# Nanobody mutations at the interface with a Pontibacter DUF4265 domain-containing protein

Target sequence: MKKIIFKFWNDILDEDYVERVWAEPIDEEKGHYKIDNIPYFVTSYSDGDVVRVENEFEELVVKELIKPSGNTTINIIFFECANKQGVLDKLTSFGCEYEGMENFITGYYSVNVPEAVDYKPIYKLLNELELAEQLSFREA

Starting nanobody, numbered sequentially along the chain: QVQLVESGGGLVQAGGSLRLSCAASGSLTGIFSEGWYRQAPGKQRELVAAIFSSGIIKYADSVKGRFTLSRDNAKNTVYLQMNSLKPEDTAVYYCNVIGSSLYWGQGTQVTVSS

All structures and binding effects described here are computed predictions, not measurements.

## CDR2 and CDR3

Round 1 combines Ser54→Asp in CDR2 with Ser100→Tyr + Ser101→Tyr in CDR3. The variant's predicted affinity is far below that of the starting design, and no reliable complex emerges. In the original binder, Ser54 rests against target Glu130, Ser100 forms a backbone-to-backbone hydrogen bond with target Thr43, and Ser101 touches target Phe8. Repulsion from Glu130 or crowding by the tyrosines could be responsible.

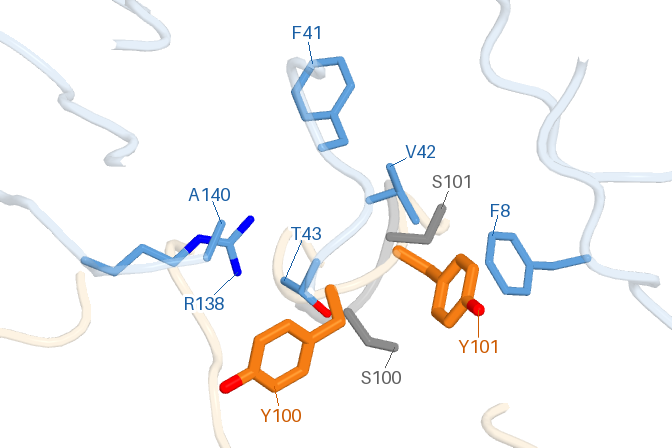
Ser100→Tyr and Ser101→Tyr overlaid on the earlier pose near target Phe8, Phe41 and Thr43, with old side chains gray, new ones orange and target residues blue. Each close-up shows one of several predicted models, with close polar atoms joined by dashes; the description keeps to bonds found in a majority of the models.

Round 2 tests Lys58→Arg in CDR2 and Ser100→Asn + Leu102→Asn in CDR3. In this model, the binder appears no better or worse at binding, and the mutations are not kept. Arg58 preserves the positive charge and the packing on target Phe79. Asn100 loses the Thr43 bond, and polar Asn102 retains target Phe41 but not Phe104. A new contact between binder Ile98 and target Ile105 may compensate.

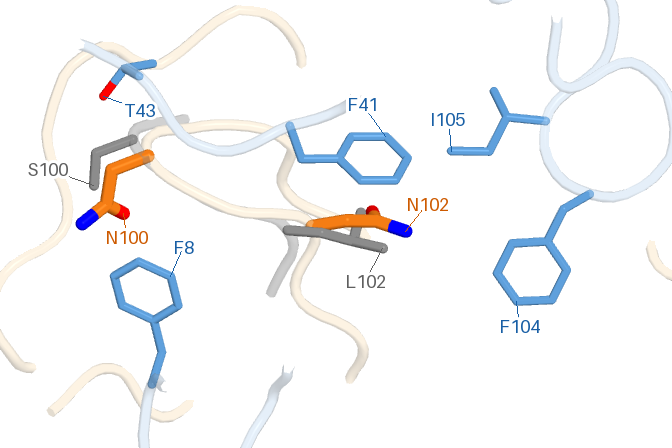
Leu102→Asn and Ser100→Asn beside target Phe41, Thr43 and Phe104.

Round 3 introduces Ile56→Phe in CDR2 and Ile98→Phe + Ser101→Ala in CDR3. By the model's reckoning, this is a much weaker binder. Each new side chain keeps its predecessor's partners, and Phe98 adds target Arg138 to Phe41 and Tyr108. However, binder Phe32 loses target Tyr108 and binder Tyr103 loses target Tyr17, suggesting that the added bulk disturbs packing elsewhere.

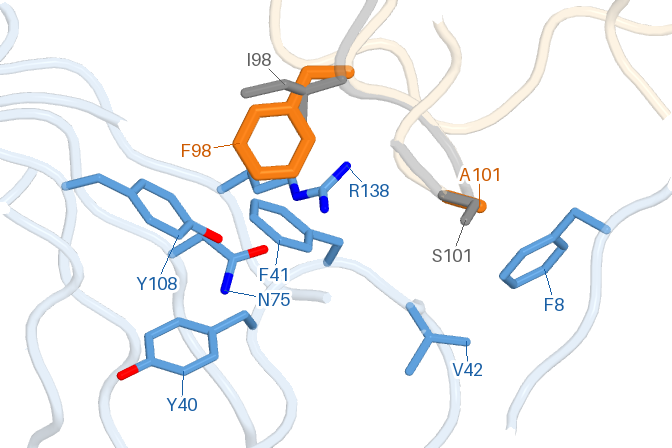
Ile98→Phe and Ser101→Ala near target Phe8, Phe41, Tyr108 and Arg138.

## Around target Ile77 and Phe79

Round 4 makes one CDR2 mutation, Phe52→Tyr. The variant is predicted to bind more strongly and becomes the parent sequence. Tyrosine keeps the aromatic ring and packs on the same target residues, Ile77, Phe79 and Ser136. The contacts do not explain the gain: the hydroxyl shows no new hydrogen bond, and binder Gly30 even loses its backbone bond to target Arg138.

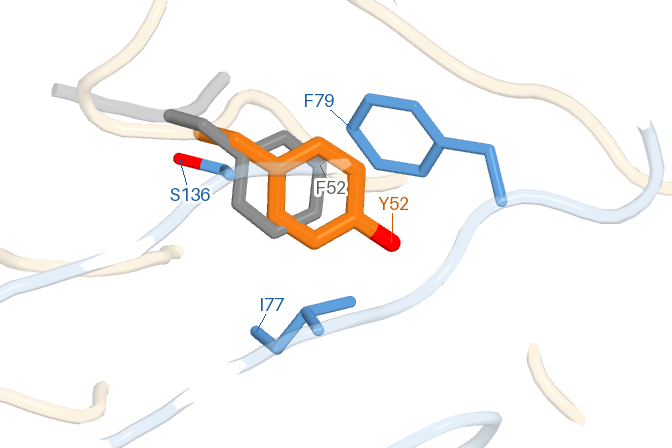
Phe52→Tyr against target Ile77, Phe79 and Ser136.

Round 5 pairs Tyr52→Ser with Leu102→Tyr + Tyr103→Leu in CDR3. Computed affinity falls far below that of the parent sequence, and the pose shifts. Ser52 leaves the Ile77 and Phe79 patch for target Glu130, Tyr102 trades target Phe104 for Ile105, and Leu103 fails to hold target Tyr17. Removing the rings at 52 and 103 plausibly weakens two separate anchors.

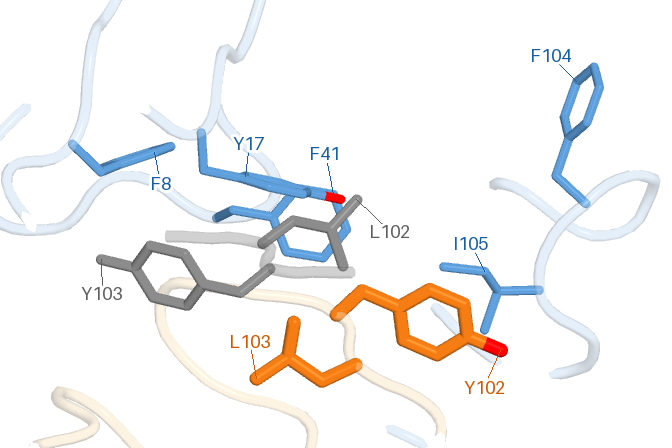
Leu102→Tyr and Tyr103→Leu near target Tyr17, Phe41, Phe104 and Ile105.

Round 6 tests Ile56→Leu in CDR2. In this model, binding is essentially unchanged, and isoleucine stays. Both side chains pack on target Phe79 and Glu133, so the branching of this hydrophobic residue seems to matter little.

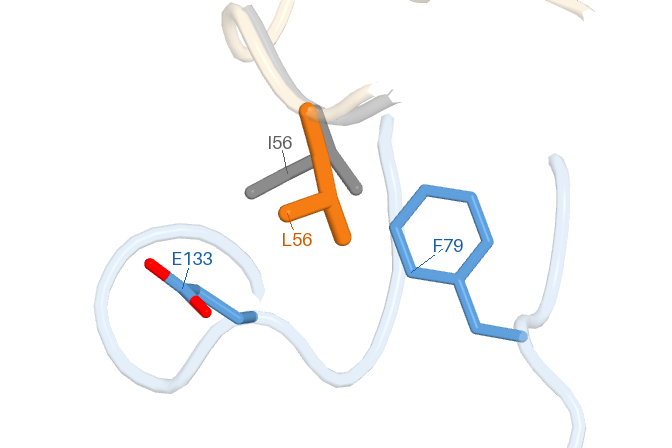
Ile56→Leu beside target Phe79 and Glu133.

## CDR3, Phe32 and their neighbours

Round 7 alters CDR3 with Ile98→Val + Gly99→Asp + Ser100→Asn. The model rates this variant a stronger binder, and it becomes the parent sequence, retaining Tyr52. The smaller Val98 keeps target Ile105 but gives up Phe41 and Tyr108. The backbone bonds from position 99 to target Arg138 and from 100 to target Thr43 both persist. Asp99 may benefit from the arginine's positive charge, although no salt bridge appears and no mutation can be credited alone.

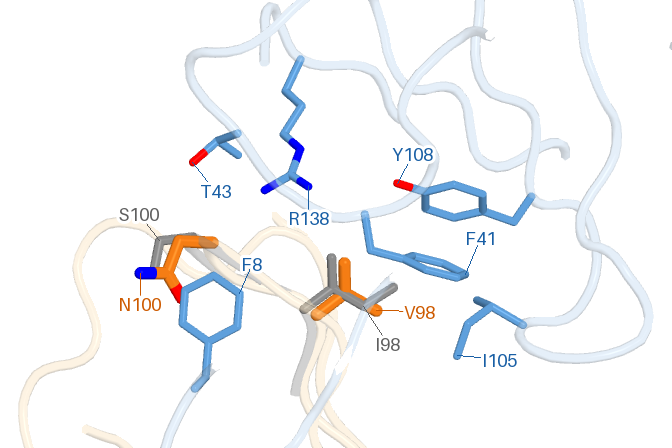
Ile98→Val and Ser100→Asn near target Phe41, Thr43, Ile105 and Arg138.

Round 8 combines Phe32→Met in CDR1 with Ser54→Glu + Asn100→Arg. Predicted binding is far weaker than for the parent sequence, with no dependable pose. Binder Phe32 normally packs against target Asn75, Ile76, Ile77, Tyr108, Ser136, Phe137 and Arg138, a broad surface that flexible methionine may fill poorly. Glu54 could also repel target Glu130, and Arg100 could repel target Arg138.

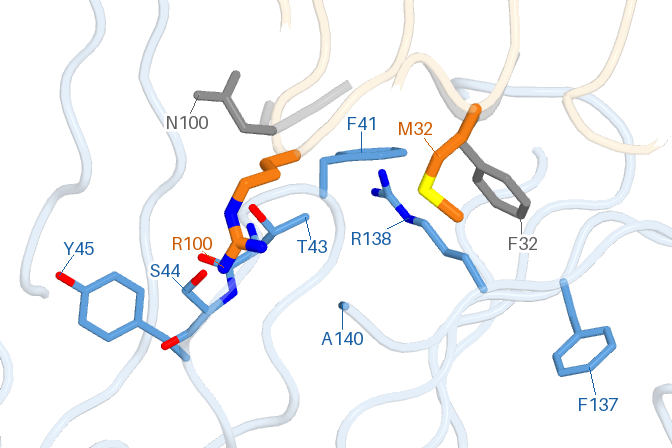
Phe32→Met and Asn100→Arg overlaid on the earlier pose near target Thr43, Phe137 and Arg138.

Round 9 returns to CDR3 with Val98→Gln + Asn100→Tyr + Leu102→Ile. The expected affinity is much lower, and the complex cannot be placed with confidence. Polar glutamine replaces a hydrophobic contact with target Ile105, while isoleucine reshapes the side chain lying on target Phe41, Phe104 and Ile105. As in round 1, tyrosine at 100 may be too bulky for backbone pairing with Thr43.

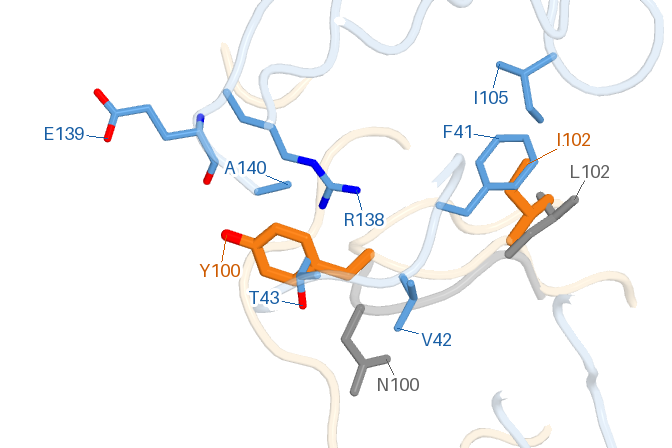
Leu102→Ile and Asn100→Tyr overlaid on the earlier pose near target Phe41, Thr43 and Ile105.

Round 10 tests Phe32→Thr + Lys58→Val + Asn100→Ala, one mutation per CDR. In this model, the binder becomes far worse and has no settled pose. Threonine offers little of phenylalanine's packing surface, and valine may be too short to reach target Phe79 as lysine does. Alanine could in principle still make the backbone bond to Thr43.

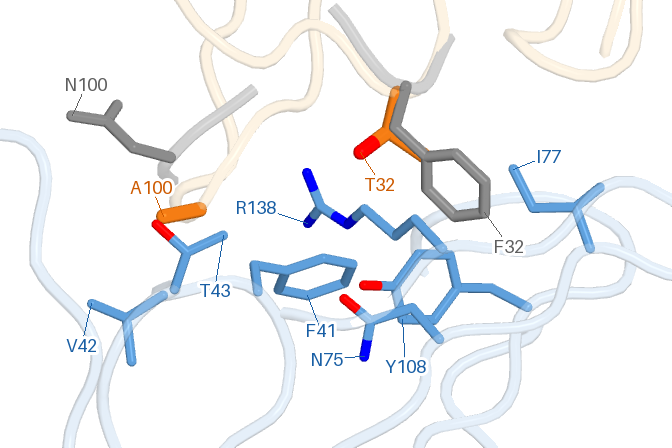
Phe32→Thr and Asn100→Ala overlaid on the earlier pose near target Thr43, Ile77 and Tyr108.

Round 11 introduces Phe32→Met + Ser53→Leu + Tyr103→Asp, again spanning the CDRs. By the model's reckoning, binding is much weaker, and the pose is uncertain. Besides removing the ring at 32, the mutations eliminate the Ser53 hydroxyl, at a position hydrogen-bonded to target Ser136, and put a charge where a ring packed on target Tyr17. Any of these could contribute.

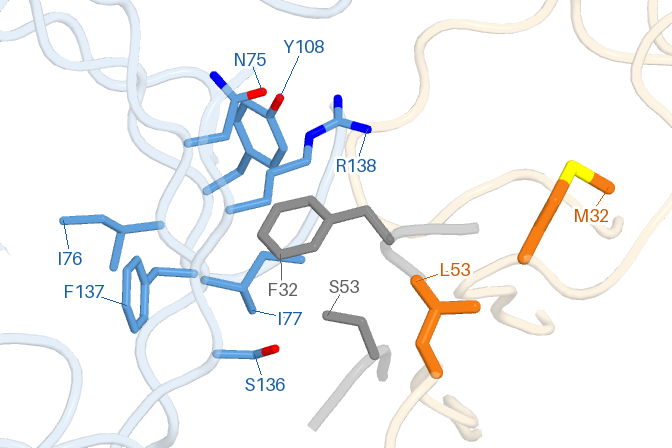
Phe32→Met and Ser53→Leu overlaid on the earlier pose near target Ile77, Tyr108 and Ser136.

## CDR1 and the surface around target Tyr108

Round 12 makes the single mutation Phe32→Asp. The variant is predicted to bind far less strongly, with no credible docking arrangement. Here position 32 alone accounts for the loss. A short carboxylate probably cannot replace the ring against target Ile77, Tyr108 and Phe137, and would be costly to bury even with Arg138 nearby.

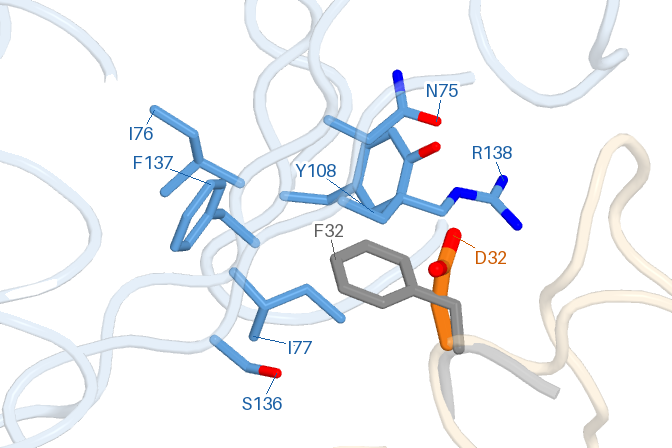
Phe32→Asp overlaid on the earlier pose among target Ile77, Tyr108, Phe137 and Arg138.

Round 13 combines Phe32→Leu + Ser53→Gly + Tyr103→Lys. Its computed affinity is lower than that of the parent sequence. Hydrophobic Leu32 keeps all the phenylalanine's partners except target Ile76, Gly53 bonds to target Ser136 through its backbone, and Lys103 still touches target Tyr17. Binder Asn100 loses its backbone bond to Thr43. Leucine thus seems a partial substitute for the ring, though its separate effect is unknown.

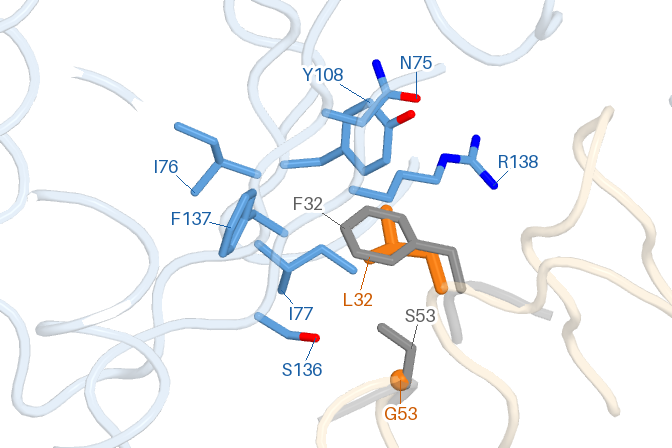
Phe32→Leu and Ser53→Gly near target Ile76, Ile77, Tyr108 and Ser136.

Round 14 tests Phe32→Met with Ser54→Tyr + Ile56→Lys in CDR2. In this model, binding is far poorer, and no trustworthy pose results. Tyrosine may crowd the site where Ser54 touches target Glu130 and makes a backbone bond to Ser136. Lysine might complement target Glu133 but sacrifices isoleucine's branched surface against Phe79. Met32 is again confounded with other mutations.

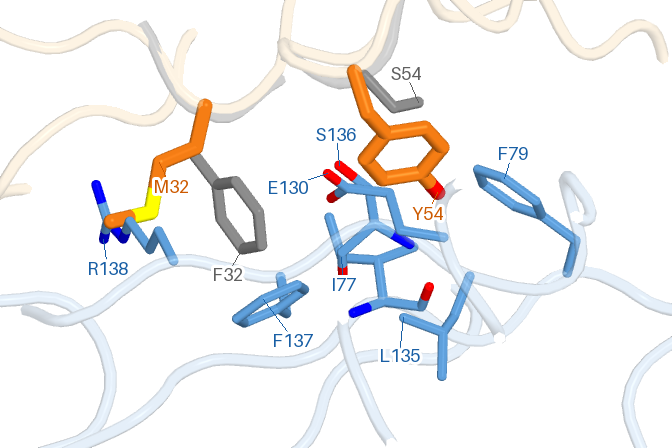
Phe32→Met and Ser54→Tyr overlaid on the earlier pose near target Ile77, Glu130 and Ser136.

Round 15 joins Gly30→Tyr + Phe32→Lys in CDR1 to Leu102→Asn. The model makes this a much weaker binder, without a reliable pose. Gly30 only grazes target Arg138, and tyrosine there adds bulk while restricting the loop. Lys32 would bring positive charge beside the same arginine. Asn102 was part of a neutral combination in round 2, which points suspicion toward CDR1.

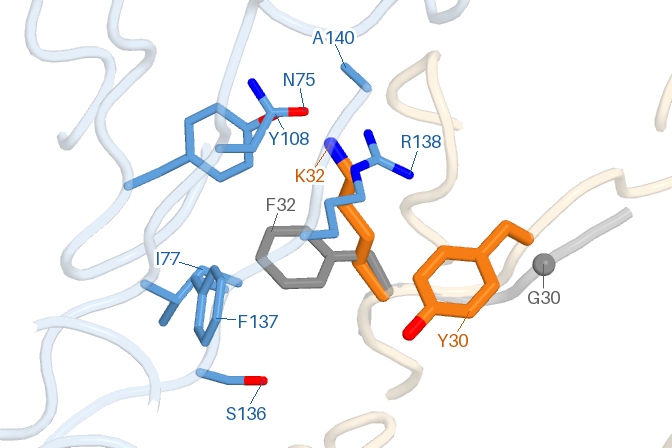
Phe32→Lys and Gly30→Tyr overlaid on the earlier pose near target Tyr108, Phe137 and Arg138.

## The whole interface

The best design, from round 7, carries Phe52→Tyr + Ile98→Val + Gly99→Asp + Ser100→Asn. It is predicted to bind far better than the starting nanobody, through a confidently modelled interface.

Final sequence: QVQLVESGGGLVQAGGSLRLSCAASGSLTGIFSEGWYRQAPGKQRELVAAIYSSGIIKYADSVKGRFTLSRDNAKNTVYLQMNSLKPEDTAVYYCNVVDNSLYWGQGTQVTVSS

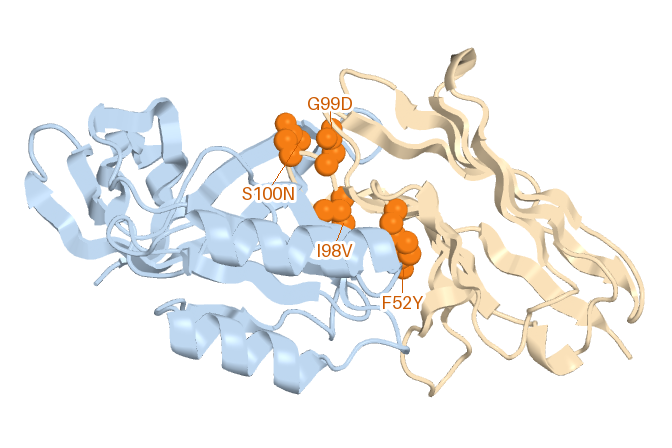
The final complex, with the target pale blue, the binder pale orange and side chains that differ from the start as orange spheres.

The predictions favor phenylalanine at binder position 32, against the target surface around Ile77, Tyr108 and Phe137. In CDR2 they favor tyrosine at 52 and isoleucine or leucine at 56 on target Phe79, with serines at 53 and 54 near Ser136. In CDR3 they favor Val98, Asp99 and Asn100 as a set, with backbone bonds to target Arg138 and Thr43. The best design also keeps Leu102 on the target's Phe41, Phe104 and Ile105 patch and Tyr103 on Tyr17.

The clearest thing to avoid is aspartate at 32, and every variant lacking that ring fares worse in the predictions. Acidic or bulky residues at 54, phenylalanine at 98, tyrosine or arginine at 100, and loss of the rings at 52 or 103 also look unfavorable, although each is tested only alongside other mutations.